# Side-chain changes in a minibinder against a DUF2004 protein

The binder covered a strongly acidic surface of a DUF2004 domain-containing protein from Bacillota. Helices rich in glutamate and aspartate formed most of the site, with the rest supplied by strands and loops.

Target sequence: MYIAFGRRVVDSEEVRNTIVDNSEFRIVKDMSKGSKREDIVAFNLSIDIGILREVLEDDYDLNQLSEDELFEEYLSLAEELATDIEEFCPDESLIDIKAYKLDESDNDIKLVMVIAHEELGEPKLRDVMKRLLTQVE

Starting minibinder, 88 residues: MSEIERLLQIAERYIRQIIAYGYAKSSRLQLLIRRFNRIRRGHANLPRERHPERRRGKLTFLAASLVRFLGRLLKRLEKVEARKKAAQ

Predicted complex (target, then binder):
């Protein structure tokens, strides 16, 4: 899907492929249409719990965390790792990321990621994120 | 002092505290230190930017995110270390 990006156009499918090729994240769905704008690239992302556990186990014994604490750690780390995707986003991009659930069926963390040209501004990007979050389960 | 400088000072304090707990070699911390250094370089290079105000906005967002992630990690490690001491 072609997305307005400052003075140029970005293909959301190329952005998808770059994320997949350079990270541990999977693309569950291209959400760009859900923004109801022509200048937003957005994805529903996932990352396997196993990957998150390997990183967390480096620091502490996960068996000593409560179920709620471990859930908080999964969400926090998923957002941390997803922020590294900024390196592979188009030049002059601004991003926002929100982890929103542990999917027990898929054994992963689900996130929404929003990418726009930095001209959009952080306040509008946050508004778009709020809208997209109403569209996920 | 700029907002980015303030946020980087907070991040540096959190990094030092995490190291003091004995987590200097944590891969999670090393990732966040790499981001810290990238943001510092970006801030130092602002006078050379084509659109410094746009770049400043992006760096401020990244710095605020960094502080948030470091704060969450520090809070978790404090709880973990407190439990280890209570179990001794």

The binder met this surface mainly through its second and third helices. Every structure here was computed, and every gain, loss or tie was likewise an estimate rather than a measurement. Each round made one change to the template, meaning the best design up to that point.

## Round 1: p.Arg76Lys

Binder Arg76, in helix 3, lay against target Tyr60 and formed salt bridges with Glu69, Glu72 and Glu73. With lysine there, predicted binding was greatly reduced, and arginine stayed. The variant could not be placed reliably on the target. Positive charge alone was apparently insufficient, perhaps because lysine's amine cannot span several carboxylates as a broad guanidinium group can.

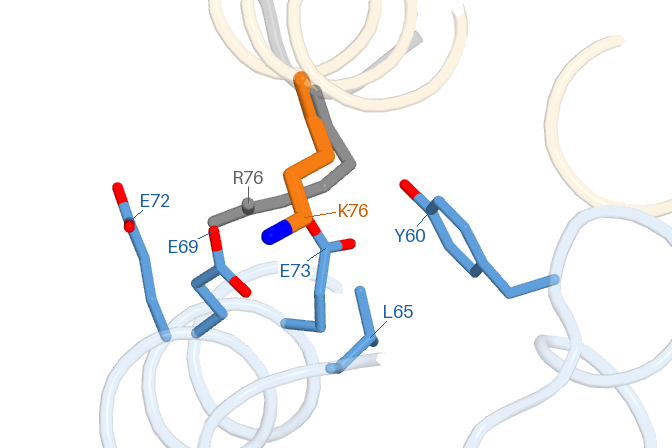
The p.Arg76Lys change, with the old side chain gray, the new one orange, and target residues including Tyr60, Glu69, Glu72 and Glu73 blue. Here and below, any dashes link polar atoms that lie close in one sampled model; the text goes by what most predictions agree on, which may be fewer bonds.

## Round 2: p.Leu73Phe

Leu73, in binder helix 3, only grazed target Asp59. Phenylalanine came out ahead in the prediction and entered the template. Its ring rested against both Asp59 and Tyr60 of the target, suggesting that the larger, flatter side chain filled space that leucine had left open.

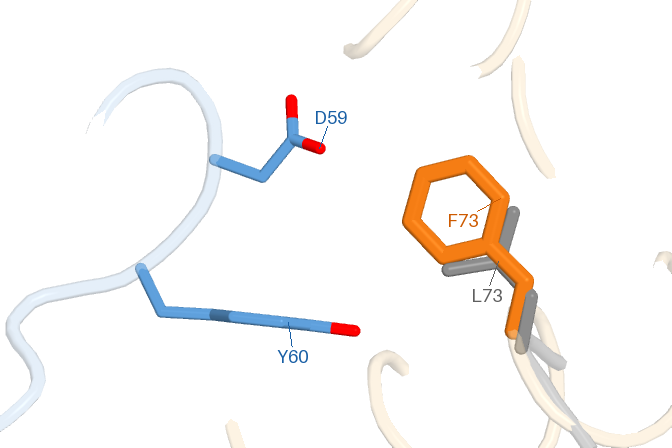
The p.Leu73Phe change beside target Asp59 and Tyr60.

## Round 3: p.Phe73Arg

Arginine replaced the binder's new Phe73, which touched target Asp59 and Tyr60. The predicted effect was negative, so phenylalanine remained. Arginine formed a salt bridge with Asp59 but lost contact with Tyr60. Even on this acidic surface, an added charge pair seemed a poor trade for an aromatic ring.

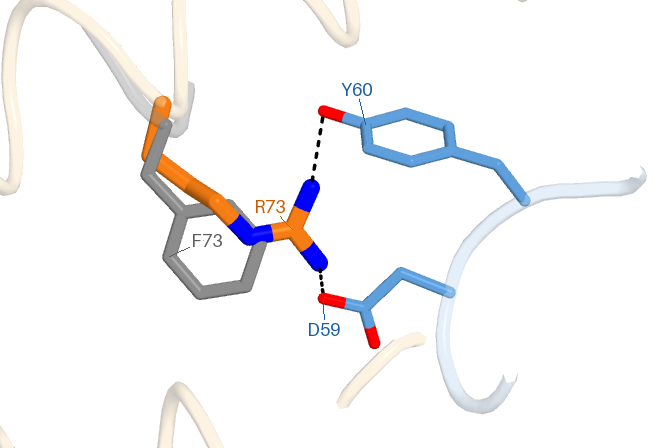
Target Asp59 and Tyr60 around p.Phe73Arg.

## Round 4: p.Arg76His

Histidine was tried in place of binder Arg76, the partner of target Tyr60, Glu69, Glu72 and Glu73. This variant came out far behind in the prediction and was dropped. His76 reached only Glu73, with a hydrogen bond, and binder Phe73 also lost touch with target Tyr60. Histidine was probably too short and too rarely charged to serve the whole glutamate cluster.

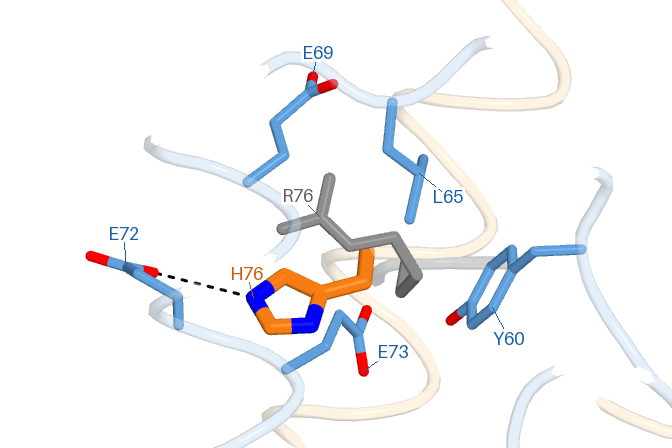
The p.Arg76His change among target Tyr60, Glu69, Glu72 and Glu73.

## Round 5: p.Arg83Leu

Late in binder helix 3, Arg83 hydrogen-bonded to the backbone of target Gln64 and paired with Glu69. Leucine reduced predicted binding and was not kept. It made no lasting contact with the target, as might be expected of a shorter side chain unable to supply either polar interaction.

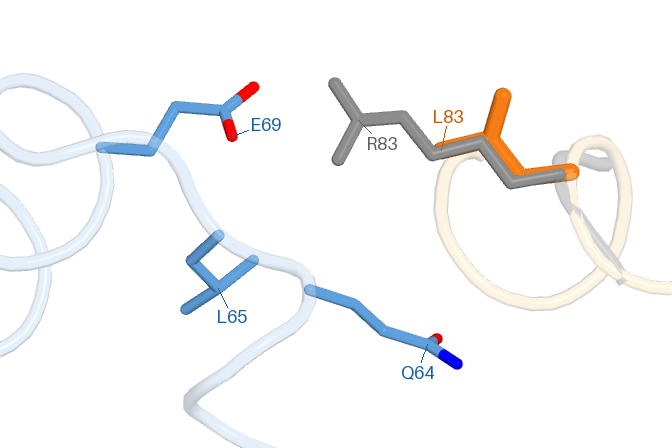
The p.Arg83Leu change near target Gln64, Leu65 and Glu69.

## Round 6: p.Phe61Tyr

This change added a hydroxyl to Phe61 of binder helix 3, which leaned on target Glu122 in the template. Predicted binding was essentially unchanged, and the template stood. Tyrosine kept that contact, touched target Ile95 and hydrogen-bonded to its backbone. The new bond may merely have repaid the cost of taking water away from the hydroxyl.

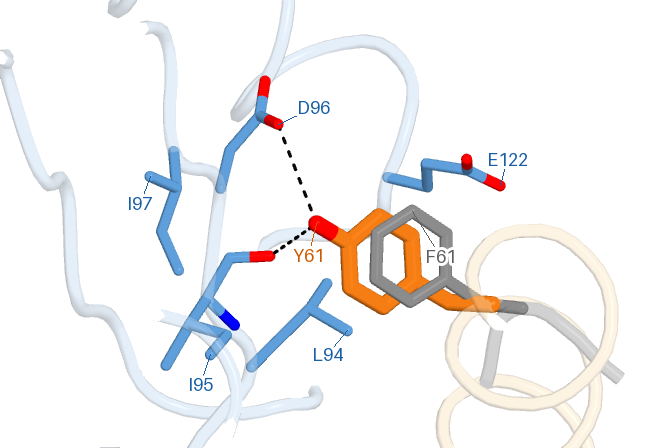
The p.Phe61Tyr change with target Leu94, Ile95, Asp96 and Glu122.

## Round 7: p.Tyr23Thr

Binder Tyr23, in a loop before helix 2, rested on target Asp59. Threonine had a neutral predicted effect and was not adopted. The smaller residue scarcely reached Asp59, implying that the ring's contact had contributed little.

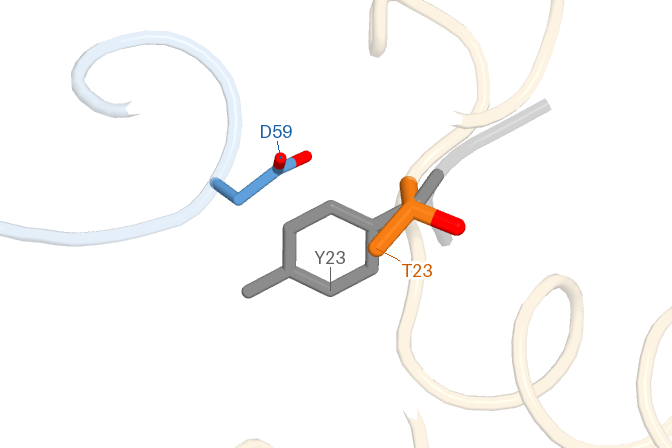
The p.Tyr23Thr change next to target Asp59.

## Round 8: p.Ser26Arg

In the same binder loop, Ser26 hydrogen-bonded to target Asp59. The predicted effect of arginine was strongly negative, leaving serine in place. Arg26 lay against Asp59 and bonded instead to the backbone of target Asp58, while binder Leu32 lost contact with target Glu80. A long side chain may have both removed a close hydrogen bond and disturbed the seating of helix 2.

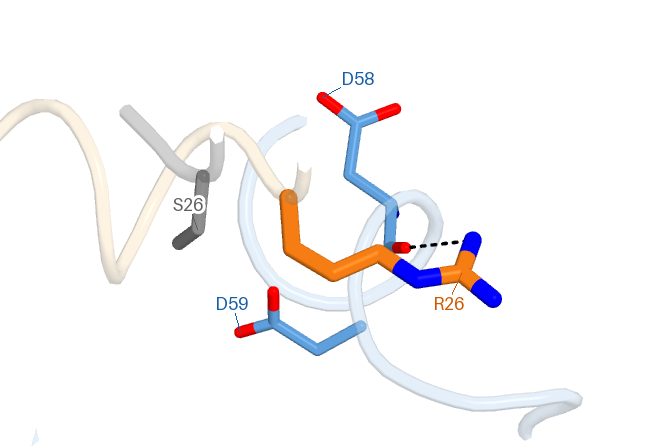
Target Asp58 and Asp59 beside p.Ser26Arg.

## Round 9: p.Phe61Val

Binder Phe61, still against target Glu122, was shortened to valine. The two designs came out about level in the prediction, and phenylalanine was retained. Valine touched target Leu94 and Glu122. Together with the tyrosine result, this suggested a tolerant position with no particular need for a ring.

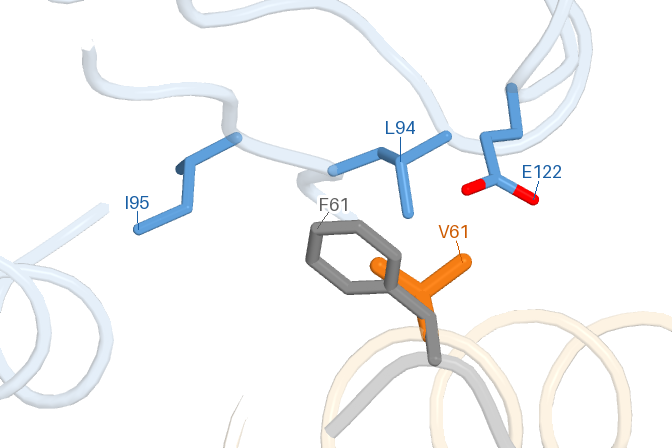
The p.Phe61Val change with target Leu94, Ile95 and Glu122.

## Round 10: p.Arg76Ile

Isoleucine put a branched hydrocarbon where binder Arg76 had met target Tyr60 and the Glu69, Glu72 and Glu73 cluster. Predicted binding was sharply reduced, and the change was discarded. No dependable bound arrangement emerged. As with lysine and histidine, the likely cause was the loss of arginine's combined reach, charge and hydrogen bonding.

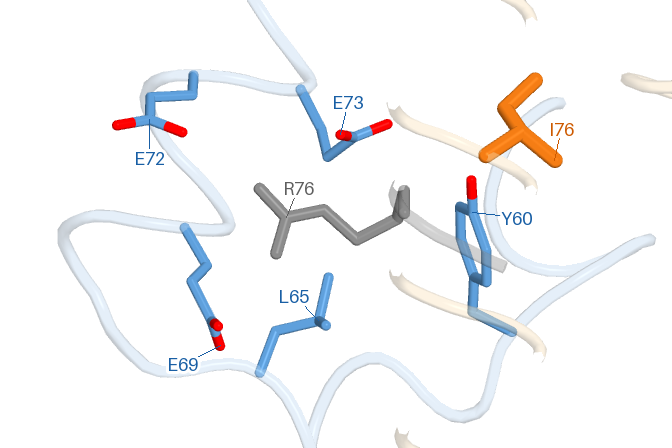
The p.Arg76Ile variant laid onto the earlier design's pose, with target Tyr60, Glu69, Glu72 and Glu73.

## Round 11: p.Arg50Trp

Arg50 sat in a binder loop without any persistent partner on the target. Tryptophan left predicted binding effectively unchanged and was not carried forward. It found no regular partner either, so the position probably lay too far outside the interface for its chemistry to count.

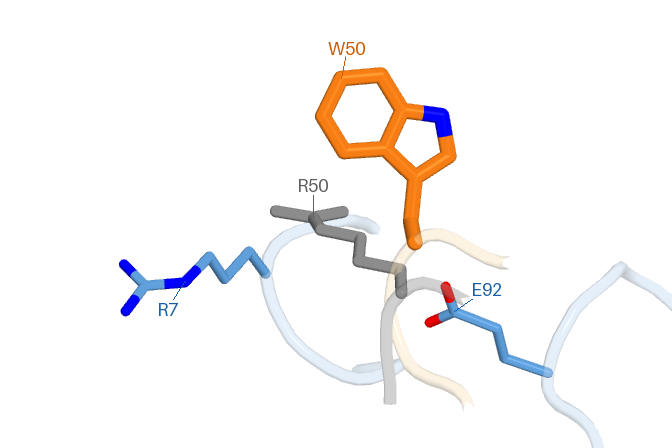
The p.Arg50Trp change with target Arg7 and Glu92.

## Round 12: p.Ser27Arg

Ser27, at the start of binder helix 2, hydrogen-bonded through its backbone to target Asp58. Arginine improved predicted binding and joined Phe73 in the template. It preserved that bond, formed salt bridges with target Glu54 and Asp58, lay along Val55 and bonded to the Glu54 backbone. Elsewhere, binder Arg28 gained a hydrogen bond to target Ser76, while binder Leu32 and Phe73 lost target Glu80 and Tyr60, respectively. Reaching further along the acidic helix apparently outweighed those losses.

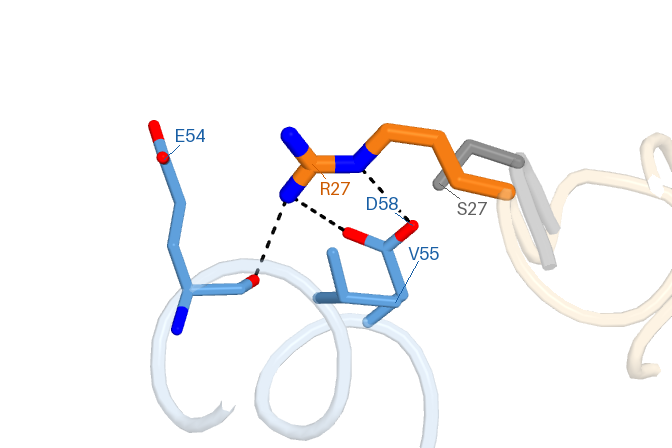
The p.Ser27Arg change alongside target Glu54, Val55 and Asp58.

## Round 13: p.Phe73Tyr

Binder Phe73 now rested only on target Asp59. The predicted effect of tyrosine was neutral, so the template kept phenylalanine. Tyr73 held that contact and added a hydrogen bond to Asp59. Binder Phe69 also picked up target Thr83, and binder Arg83 bonded to the target's Gln64 backbone. Since these additions brought no clear benefit, the shared aromatic ring seemed to be what mattered.

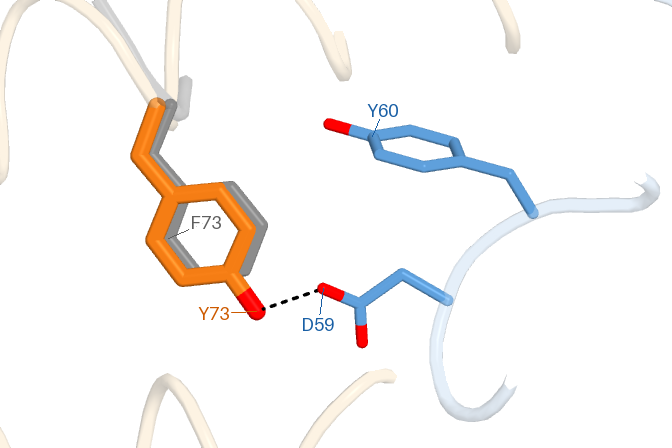
Target Asp59 and Tyr60 near p.Phe73Tyr.

## Round 14: p.Arg35Tyr

Arg35, in binder helix 2, touched target Thr83, bonded to the Glu80 backbone and formed a salt bridge with Asp84. Tyrosine came out ahead in the prediction and became part of the template. It kept only the Thr83 contact, but binder Leu31 settled against target Glu80 and Leu81, and binder Leu32 regained Glu80. Binder Arg28 lost its bond to target Ser76, and binder Arg54 its salt bridge to target Glu119. Closer packing along helix 2 may have more than compensated for the polar losses.

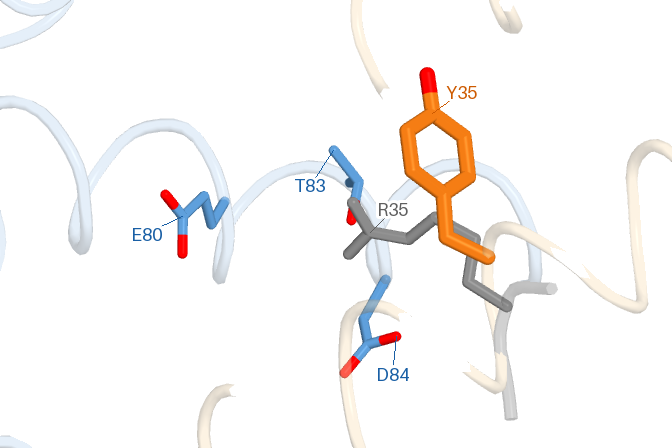
The p.Arg35Tyr change facing target Glu80, Thr83 and Asp84.

## Round 15: p.Tyr35Leu

Leucine replaced binder Tyr35, which lay on target Thr83. Predicted binding was about the same, and tyrosine stayed. Leucine also covered Thr83. Binder Arg28, Leu31 and Arg54 gained contacts, while binder Lys58 and Phe61 lost some. The tie suggested that this position favored an uncharged packing residue, aromatic or not.

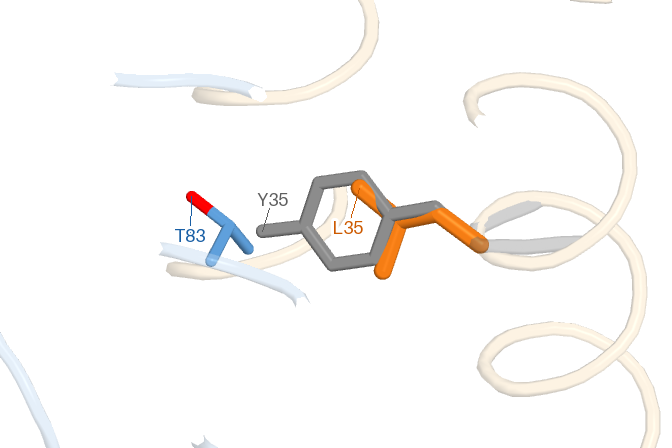
The p.Tyr35Leu change beside target Thr83.

## Round 16: p.Arg72Asn

Arg72 of binder helix 3 formed a salt bridge with target Glu79. Asparagine came out neither ahead nor behind in the prediction and was not taken up. It lost the bridge and only brushed target Ser76. A lone charge pair may have been worth little in competition with water.

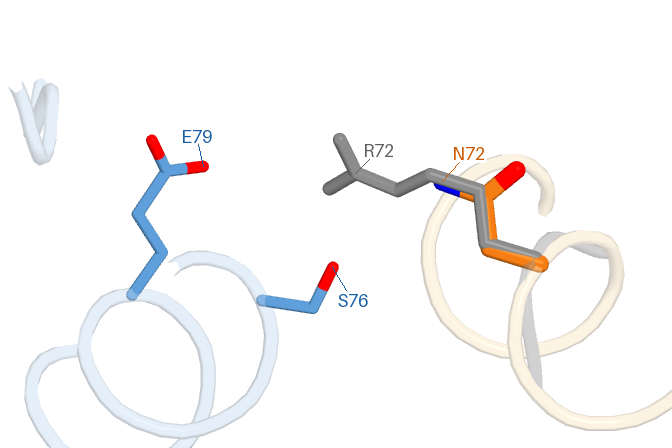
The p.Arg72Asn change with target Ser76 and Glu79.

## Round 17: p.Arg55Ile

Early in binder helix 3, Arg55 paired with target Glu118. Isoleucine had no appreciable predicted effect, and the template was retained. Ile55 made only glancing contact with Glu118, while binder Arg28 gained packing against target Glu80. The bridge may have been dispensable because binder Arg54 and Lys58 also engaged Glu118.

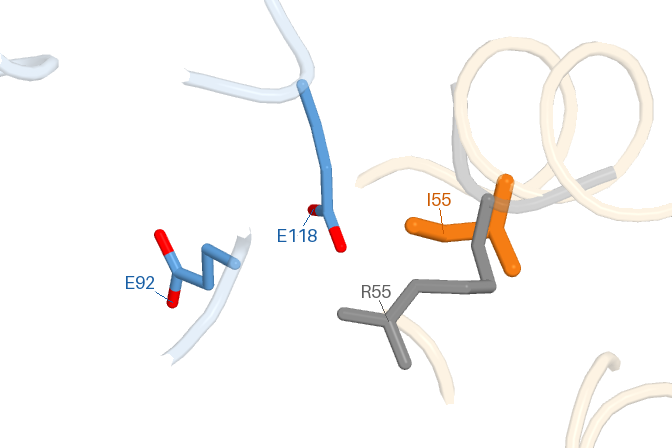
Target Glu92 and Glu118 around p.Arg55Ile.

## The resulting design: p.Ser27Arg/p.Arg35Tyr/p.Leu73Phe

The best design of the series was the template set in round 14. It came out far ahead of the start in the prediction, and its interface was modelled with confidence.

Final sequence: MSEIERLLQIAERYIRQIIAYGYAKSRRLQLLIRYFNRIRRGHANLPRERHPERRRGKLTFLAASLVRFLGRFLKRLEKVEARKKAAQ

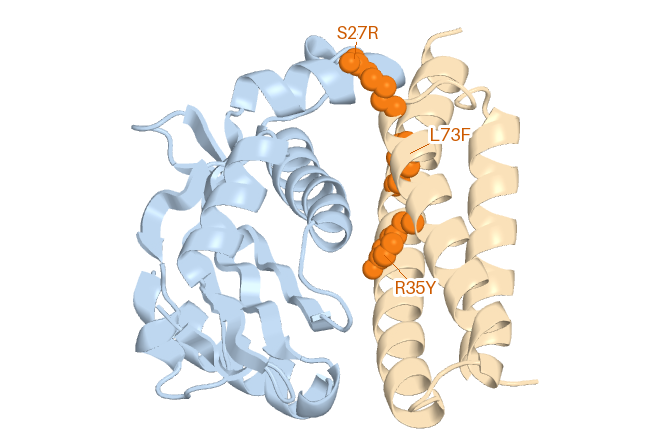
The whole final complex, with the target pale blue, the binder pale orange and the p.Ser27Arg/p.Arg35Tyr/p.Leu73Phe side chains as orange spheres.

## What the predictions favored for this target

The predictions favored arginine where it could engage several target groups together. Binder Arg76, against target Tyr60, Glu69, Glu72 and Glu73, was the clearest case. Arginine was also preferred at binder position 27, facing target Glu54 and Asp58, and at position 83, facing target Glu69.

Other binder positions called for different chemistry: a small hydrogen-bonding serine at 26 and an aromatic ring at 73, both beside target Asp59, and an uncharged tyrosine or leucine at 35, over target Thr83. Binder positions 23, 50, 55, 61 and 72 tolerated the replacements tried. Binder Arg28, Arg38, Lys58 and Phe69 made broad modelled contacts, and Leu77 and Val80 covered target Tyr60, but their importance went untested.

The changes to avoid, according to the predictions, were replacing binder Arg76, even with lysine, putting leucine at 83, and introducing arginine at 26 or 73. Acidic as this surface was, positive charge appeared to improve predicted binding only where the side chain's length and shape also suited the site.